User: The target is putative comE operon protein 2 from unclassified Clostridia, possibly just one domain: MSEGEFYLMKKIDRAKTQRPSWDEYFMAITEMVATRSTCLRRKVGAVLVLDNRILATGYNGSPSGLKHCEEVGCIRQEREIESGRDLHLCRGAHAEANLITQCAKFGIRAEGSTLYVNTSPCSLCMKLLVNVGIKKIVYRELYQDKLALEIAEEAGIEMKKFIEED
The starting design is an 80-residue minibinder: DDVETLEEMIEQLIEDAAEIAREGPPSKEERERIEASLDAAEAFLVALVEEFMNPGEADRLMVNRYRMIQELKEFLEENR

Predicted complex (target, then binder):
């Protein structure tokens, strides 16, 4: 048995048998939600949780009923626009915004809940998350947005980076 | 049934990865086939999970299968 094969089988066996923590569970679901995104640049998912129950989900993409970026292209990608720049040129809605509008559409109370998101919210979305009463955000990758972090701190929102355990 | 289908897809992918670990990186054509199979397994799993919006309805074993698929994807990328 090669060292490479042994290492692979060990990692596969751990993934198969290790009971996931709640953060691992909900972050995995968040990543699965993100796979539905039609964004050509970055696939983002969001999952809202209270008392270990999923209340709402969202992923980034074109608003309901509009053509997807896969069909019409992405101007920010075509112009090689840096991450975080010229967001107004994107026809897609952010995962967090789509999640919040789901709460509004179906009468779901978000107060006191935890948001799982694979990329931390931008300042635009953070303002909305404060207003709906989010208490905690668990994120995989940090999006560098100083204002978003300042808003979260001022509002008392706990920011926790999700780290895979080895 | 659908769960059995997913299990068969994952088992084949594990065998494909084990062969790569024993014999080295795959050809471009074989890598593309395996990548397509990984994407198909992931999409199949996501469809199964989307029918369950709450942890009590979602099988924690499905999350474990998702983690297995991600490990296989990482392995394939490391062995281009």
């Amino acid at each position: 048995m090669s060292e490479g094969e042994f290492y692979l089988m060990k990692k596969i066996d751990r993934a198969k048998t290790q009971r996931p923590s709640w953060d691992e569970y909900f972050m995995a679901i968040t990543e699965m939600v993100a796979t539905r995104s039609t964004c050509l640049r970055r696939k983002v998912g969001a999952v809202l949780v209270l008392d270990n129950r999923i209340l709402a989900t969202g992923y980034n993409g074109s608003p309901s009923g509009l053509k997807h970026c896969e069909e019409v292209g992405c101007i920010r990608q075509e112009r090689e626009i840096e991450s975080g720049r010229d967001l107004h040129l994107c026809r897609g809605a952010h995962a967090e915004a789509n999640l919040i509008t789901q709460c509004a559409k179906f009468g779901i109370r978000a107060e006191g809940s935890t948001l799982y998101v694979n990329t931390s919210p931008c300042s635009l979305c953070m303002k909305l998350l404060v207003n709906v009463g989010i208490k905690k955000i668990v994120y995989r990758e940090l999006y560098q947005d100083k204002l978003a972090l300042e808003i979260a701190e001022e509002a008392g929102i706990e920011m926790k980076k999700f780290i895979e355990e080895d | 049934d659908d769960v059995e289908t997913l299990e068969e897809m994952i088992e084949q992918l594990i065998e494909d990865a084990a062969e790569i670990a024993r014999e080295g990186p795959p050809s471009k054509e074989e890598r593309e086939r395996i990548e397509a199979s990984l994407d198909a397994a992931e999409a199949f799993l996501v469809a199964l999970v989307e029918e369950f919006m709450n942890p009590g309805e979602a099988d924690r074993l499905m999350v474990n299968r998702y983690r297995m698929i991600q490990e296989l994807k990482e392995f394939l990328e490391e062995n281009r």
Where do they meet?

Expert: Every structure and outcome here is computed, and none is measured. The binder's first helix lies against target E5, M9 and I12, and its second against M32 and R36. Its third runs from target L8 and K16 past the Q18–P20 loop to Y25 and E31.

User: Binder A17, in helix 1, grazes target L8, and F75, in helix 3, rests on it. With A17→E and F75→M, does the binder hold on any differently?

Expert: Yes, it is predicted to hold far less well, and no reliable bound arrangement emerges. A charge beside leucine or the loss of an aromatic ring could be responsible, but this variant cannot separate them.

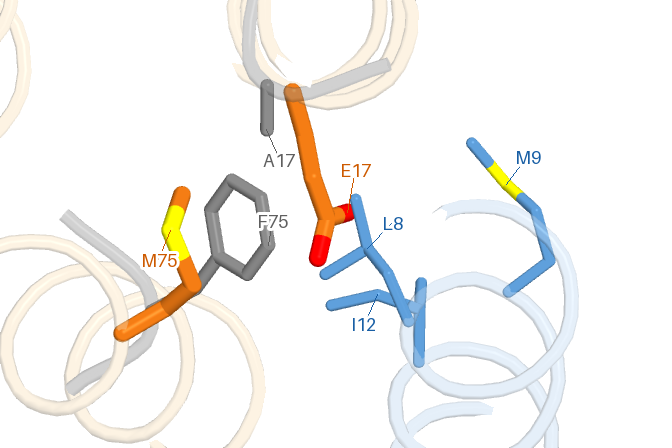
A17→E and F75→M laid onto the earlier pose near target L8, M9 and I12, with old side chains gray, new ones orange and target residues blue. In every panel, a dashed line is a polar contact in that particular model; the text counts only contacts that most of the models share.

User: Binder R22 forms a salt bridge with target E5, and V46, in helix 2, touches M32. How is binding affected by R22→K with V46→I?

Expert: Negatively, in the prediction. I46 adds target T35, but K22 only brushes S2 and E5, and binder R67 loses its hydrogen bond to Q18. The shorter lysine's missing salt bridge is a plausible cause, though neither change is isolated.

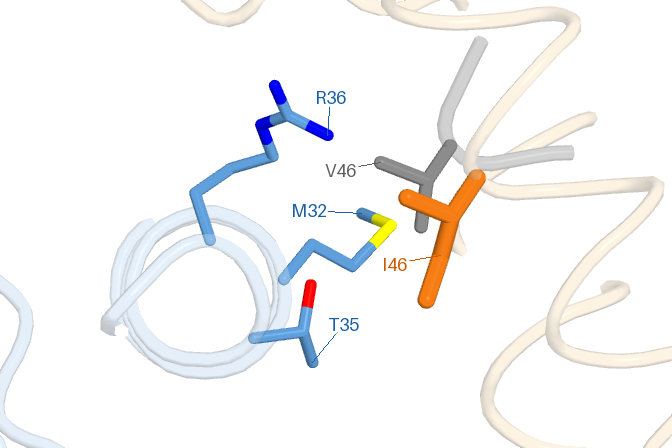
V46→I beside target M32, T35 and R36.

User: Binder E57, in a loop, has no lasting contact, while Y66, in helix 3, lies on target E31 and M32. Would E57→Q with Y66→W bind better or worse?

Expert: Better, by prediction, so this becomes the incumbent, the best design so far. Q57 still touches nothing steadily, while W66 also reaches target A28. The larger ring may cover this helix more fully, but the two changes share the credit.

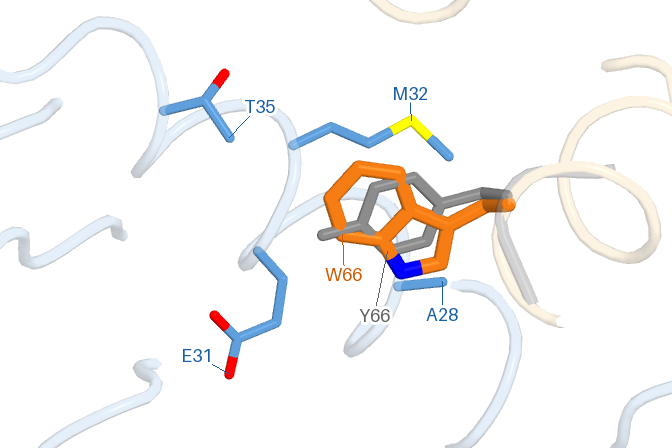
Y66→W beside target A28, E31, M32 and T35.

User: Binder N64, in helix 3, touches target K16 and hydrogen-bonds to its backbone. Is N64→M likely to gain or lose affinity?

Expert: It is predicted to lose affinity. M64 shifts to target R19 and P20, and both the backbone bond and binder R67's bond to Q18 disappear. Nonpolar contact apparently cannot replace the amide's hydrogen bond.

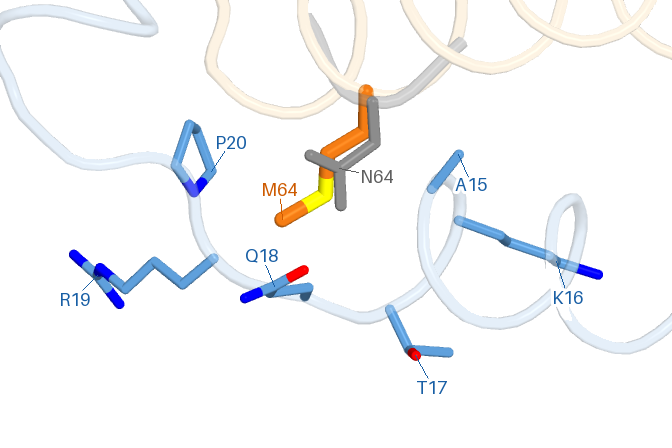
N64→M beside target A15 through P20.

User: Would A17→E alone, where the binder's alanine skims target L8, be a step backward?

Expert: Yes, predicted binding worsens greatly, again without a dependable pose. This change is damaging enough by itself, so the effect of F75→M remains unknown. A larger, charged side chain probably fits poorly beside L8.

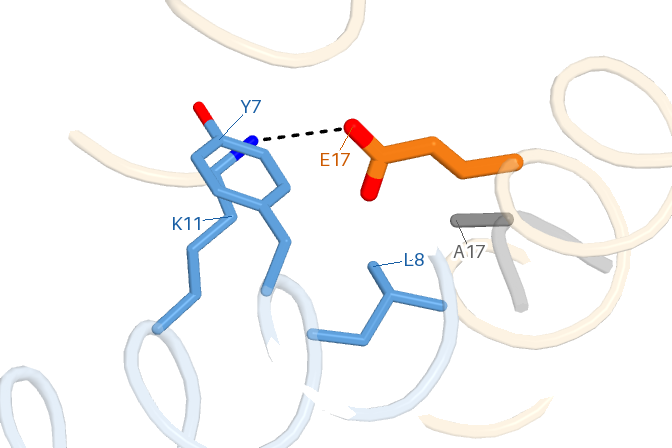
A17→E near target Y7, L8 and K11.

User: Binder E74, in helix 3, makes no regular contact. If we swap in E74→K, does the hold change?

Expert: Not really; the prediction is about the same, and the incumbent stays. K74 comes near the like charge of target K11, but flexible lysines at an edge can presumably avoid each other.

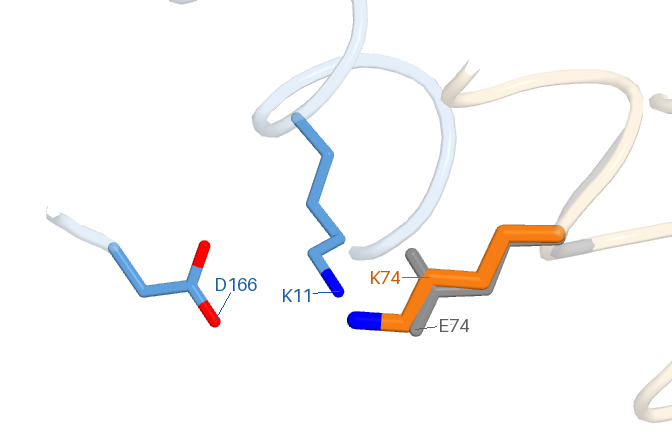
E74→K near target K11 and D166.

User: How is binding affected by N64→L, at the binder residue bonded to target K16's backbone?

Expert: The predicted effect is strongly negative. L64 touches only target P20, and binder R67 trades its bond with Q18 for one with A15's backbone. Like methionine, leucine lacks a side-chain hydrogen-bond donor, and its branching may fit even less well.

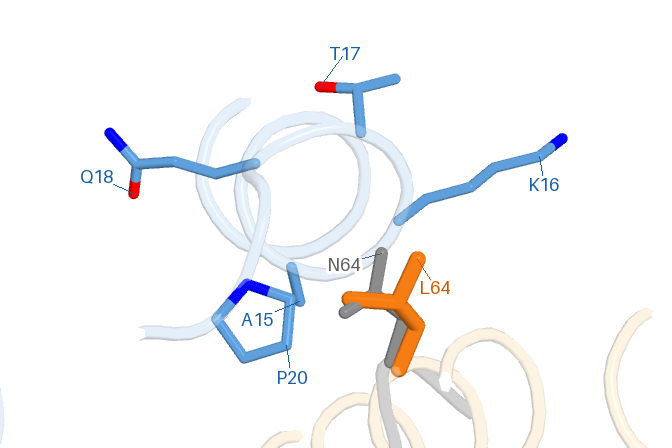
N64→L beside target A15, K16, Q18 and P20.

User: Binder P55, at the end of helix 2, now just grazes target R53. R60, in helix 3, lies on P20 and the like-charged R19. Would P55→S with R60→Y beat the incumbent?

Expert: Yes, it is predicted to bind better and takes over. S55 makes no steady contact, while Y60 hydrogen-bonds to target R19 and lies against R19, P20 and Y25. Relief of charge repulsion may help, though the serine could contribute too.

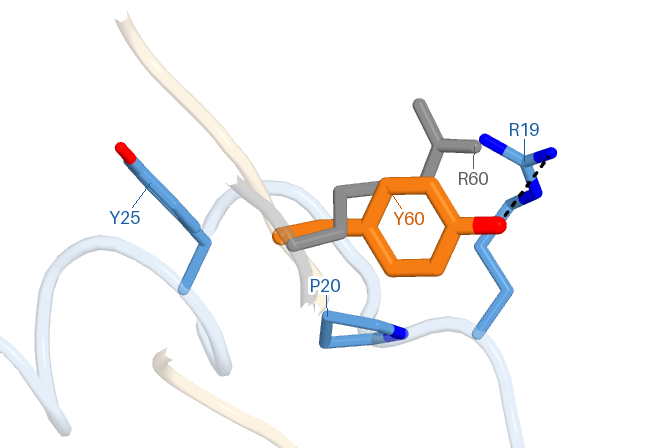
R60→Y beside target R19, P20 and Y25.

User: Binder A21, in helix 1, sits against target E5. Assess whether A21→K gains or loses affinity.

Expert: A loss is expected. K21 touches target G4 and E5 without forming a salt bridge, and binder Y60 loses its bond to R19. Despite the opposite charge nearby, this spot may be too tight for a long side chain.

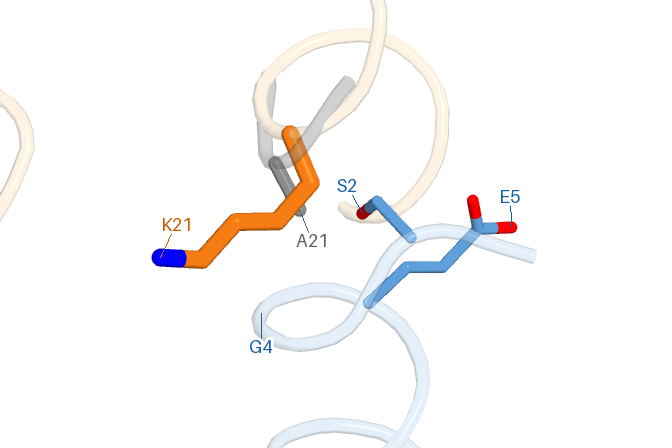
A21→K beside target S2, G4 and E5.

User: Binder E74 now brushes target K11. Would E74→D be a step backward?

Expert: No, the prediction is more like standing still, and the change is not kept. The shorter D74 has no lasting contact. With lysine also tolerated, this position seems to contribute little.

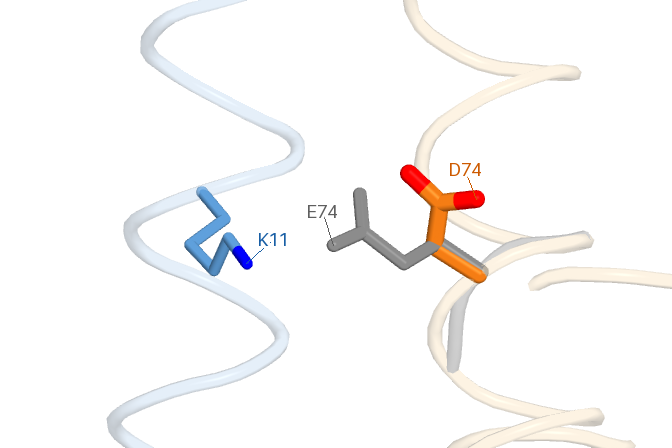
E74→D near target K11.

User: Binder Q57 has no firm contact, and W66 covers target E31, M32 and T35. Does reverting with Q57→E and W66→Y alter the hold?

Expert: Not really; modelled binding is about the same, so the incumbent keeps Q57 and W66. E57 makes no steady contact, and Y66 retains target E31 and M32. The pair's earlier advantage does not reappear in this background, and the contacts don't explain why.

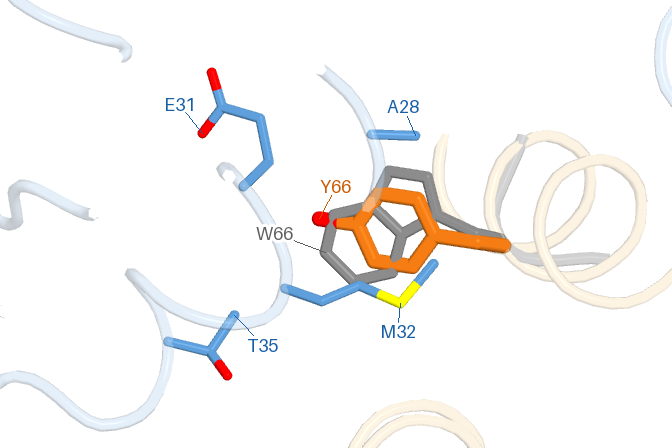
W66→Y beside target A28, E31, M32 and T35.

User: Binder Y60 bonds to target R19 and also touches P20 and Y25. How is binding affected by Y60→N?

Expert: Hardly at all in the prediction, and Y60 stays. N60 touches only target P20, while binder D59's backbone gains a bond to Y25, which may compensate. The ring looks dispensable, so any earlier benefit here may have come from removing arginine.

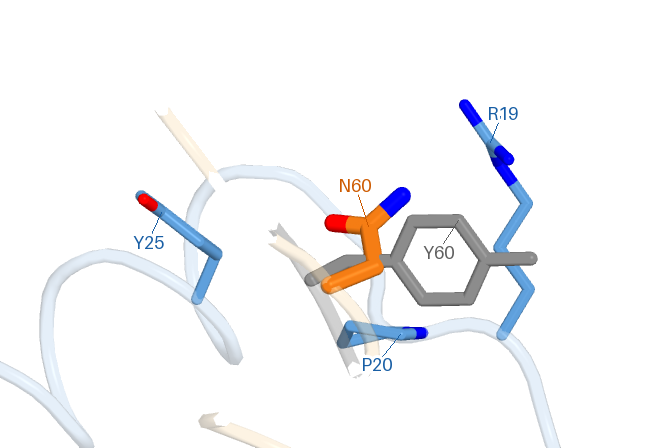
Y60→N beside target R19, P20 and Y25.

User: Binder M62, in helix 3, only skims target M32. Would M62→L bind better or worse than the incumbent?

Expert: Neither; it is predicted to be about equal and is not adopted. L62 has no regular contact, and binder L45 and W66 lose touch with target M32 and T35, respectively. These contacts are probably marginal.

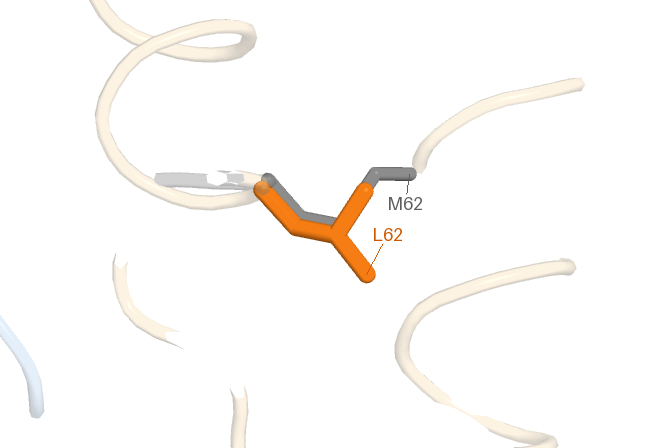
M62→L, with no target residue close enough to draw.

User: Binder Y60 engages target R19, P20 and Y25, and N64 bonds to K16's backbone. Is Y60→A with N64→R likely to gain or lose affinity?

Expert: Computed affinity falls. A60 keeps only target Y25, and R64 touches K16 without the backbone bond. That fits the other replacements at 64, although the smaller residue at 60 may share the blame.

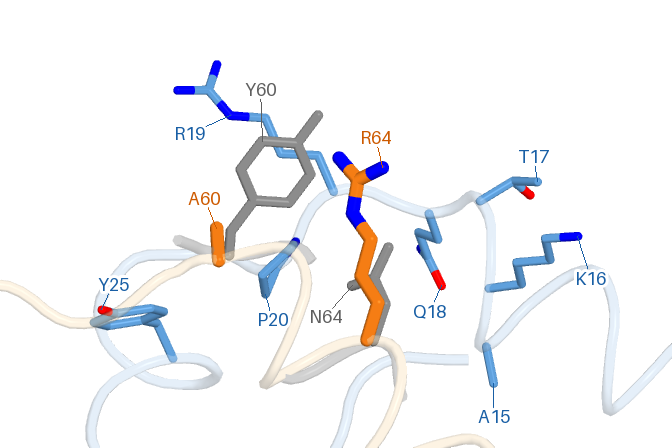
Y60→A and N64→R beside target A15 through P20 and Y25.

User: Binder A18 and A21 both rest on target E5. Would A18→L with A21→V be a step backward?

Expert: Yes, predicted binding worsens. L18 moves to target M9 and I12, and V21 to M9. Binder I14 loses both M9 and I12, while R22 stops resting on E5 and approaches the like-charged K16. The added bulk seems to push helix 1 out of position.

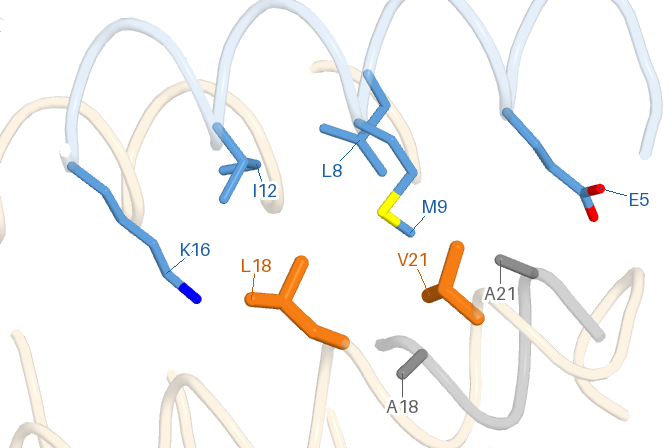
A18→L and A21→V near target E5, L8, M9, I12 and K16, with the old binder laid onto the new pose.

User: Binder R22 pairs with target E5, and Y60 meets R19, P20 and Y25. With R22→Y and Y60→L, does the binder hold on any differently?

Expert: Yes, its predicted hold weakens. Y22 merely grazes target S2 and E5, and L60 keeps only Y25. Since position 60 tolerates asparagine, the lost salt bridge is the likelier cause, but leucine is not tested alone.

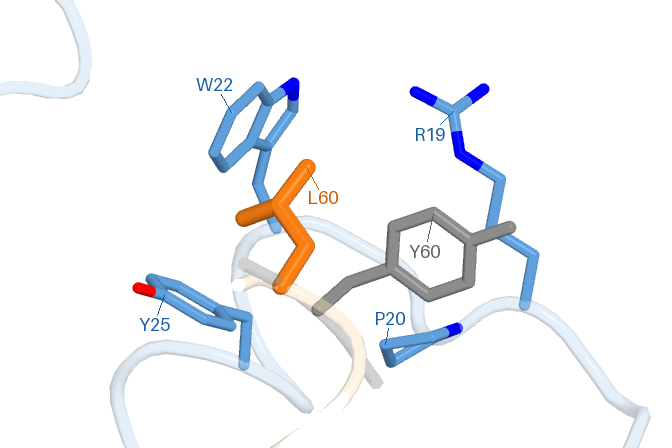
Y60→L beside target R19, P20, W22 and Y25.

User: Binder A58, in the loop before helix 3, lightly touches target Y25. How is binding affected by A58→P?

Expert: Positively, according to the prediction, making this the incumbent. P58's backbone hydrogen-bonds to target Y25, and binder Q57 now lies on Y25 and bonds to the backbones of N52 and I54. Y60 loses its bond to R19. Proline probably stiffens the loop in a shape that presents Q57 to the target.

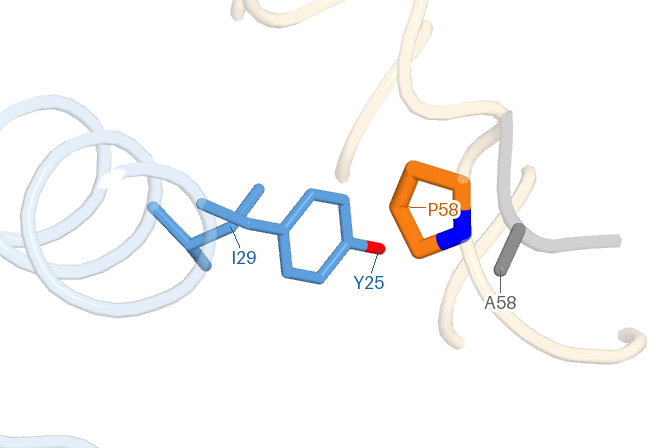
A58→P beside target Y25 and I29.

User: Which design is best overall?

Expert: The one carrying P55→S, E57→Q, A58→P, R60→Y and Y66→W: DDVETLEEMIEQLIEDAAEIAREGPPSKEERERIEASLDAAEAFLVALVEEFMNSGQPDYLMVNRWRMIQELKEFLEENR
It is predicted to bind far better than the start, with a confidently modelled interface.

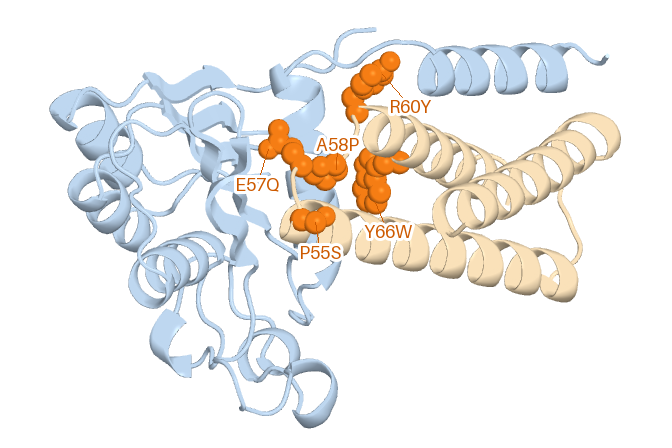
The final complex, with the target pale blue, the binder pale orange and side chains that differ from the start as orange spheres.

User: What does this target want from a binder?

Expert: Along helix 1, the predictions favor alanines at binder 17, 18 and 21, with R22 pairing with target E5. They favor N64 for its bond to target K16's backbone, and P58 with Q57 for a loop that engages Y25, N52 and I54. Binder 60 accepts tyrosine or asparagine, both neutral and able to hydrogen-bond, and 66 accepts tryptophan or tyrosine over target M32. Positions 62 and 74 tolerate the changes tried.

The modelled interface also uses nonpolar binder I14, L45, V46, V49, V63, M68, L72 and F75, salt bridges from E50 to target R36 and E71 to K11, and R67's bond to Q18, though none is tested in isolation. The predictions argue against glutamate at 17, added bulk on helix 1's alanine face and nonpolar replacements at 64, and more tentatively against giving up R22 or placing a positive charge beside target R19.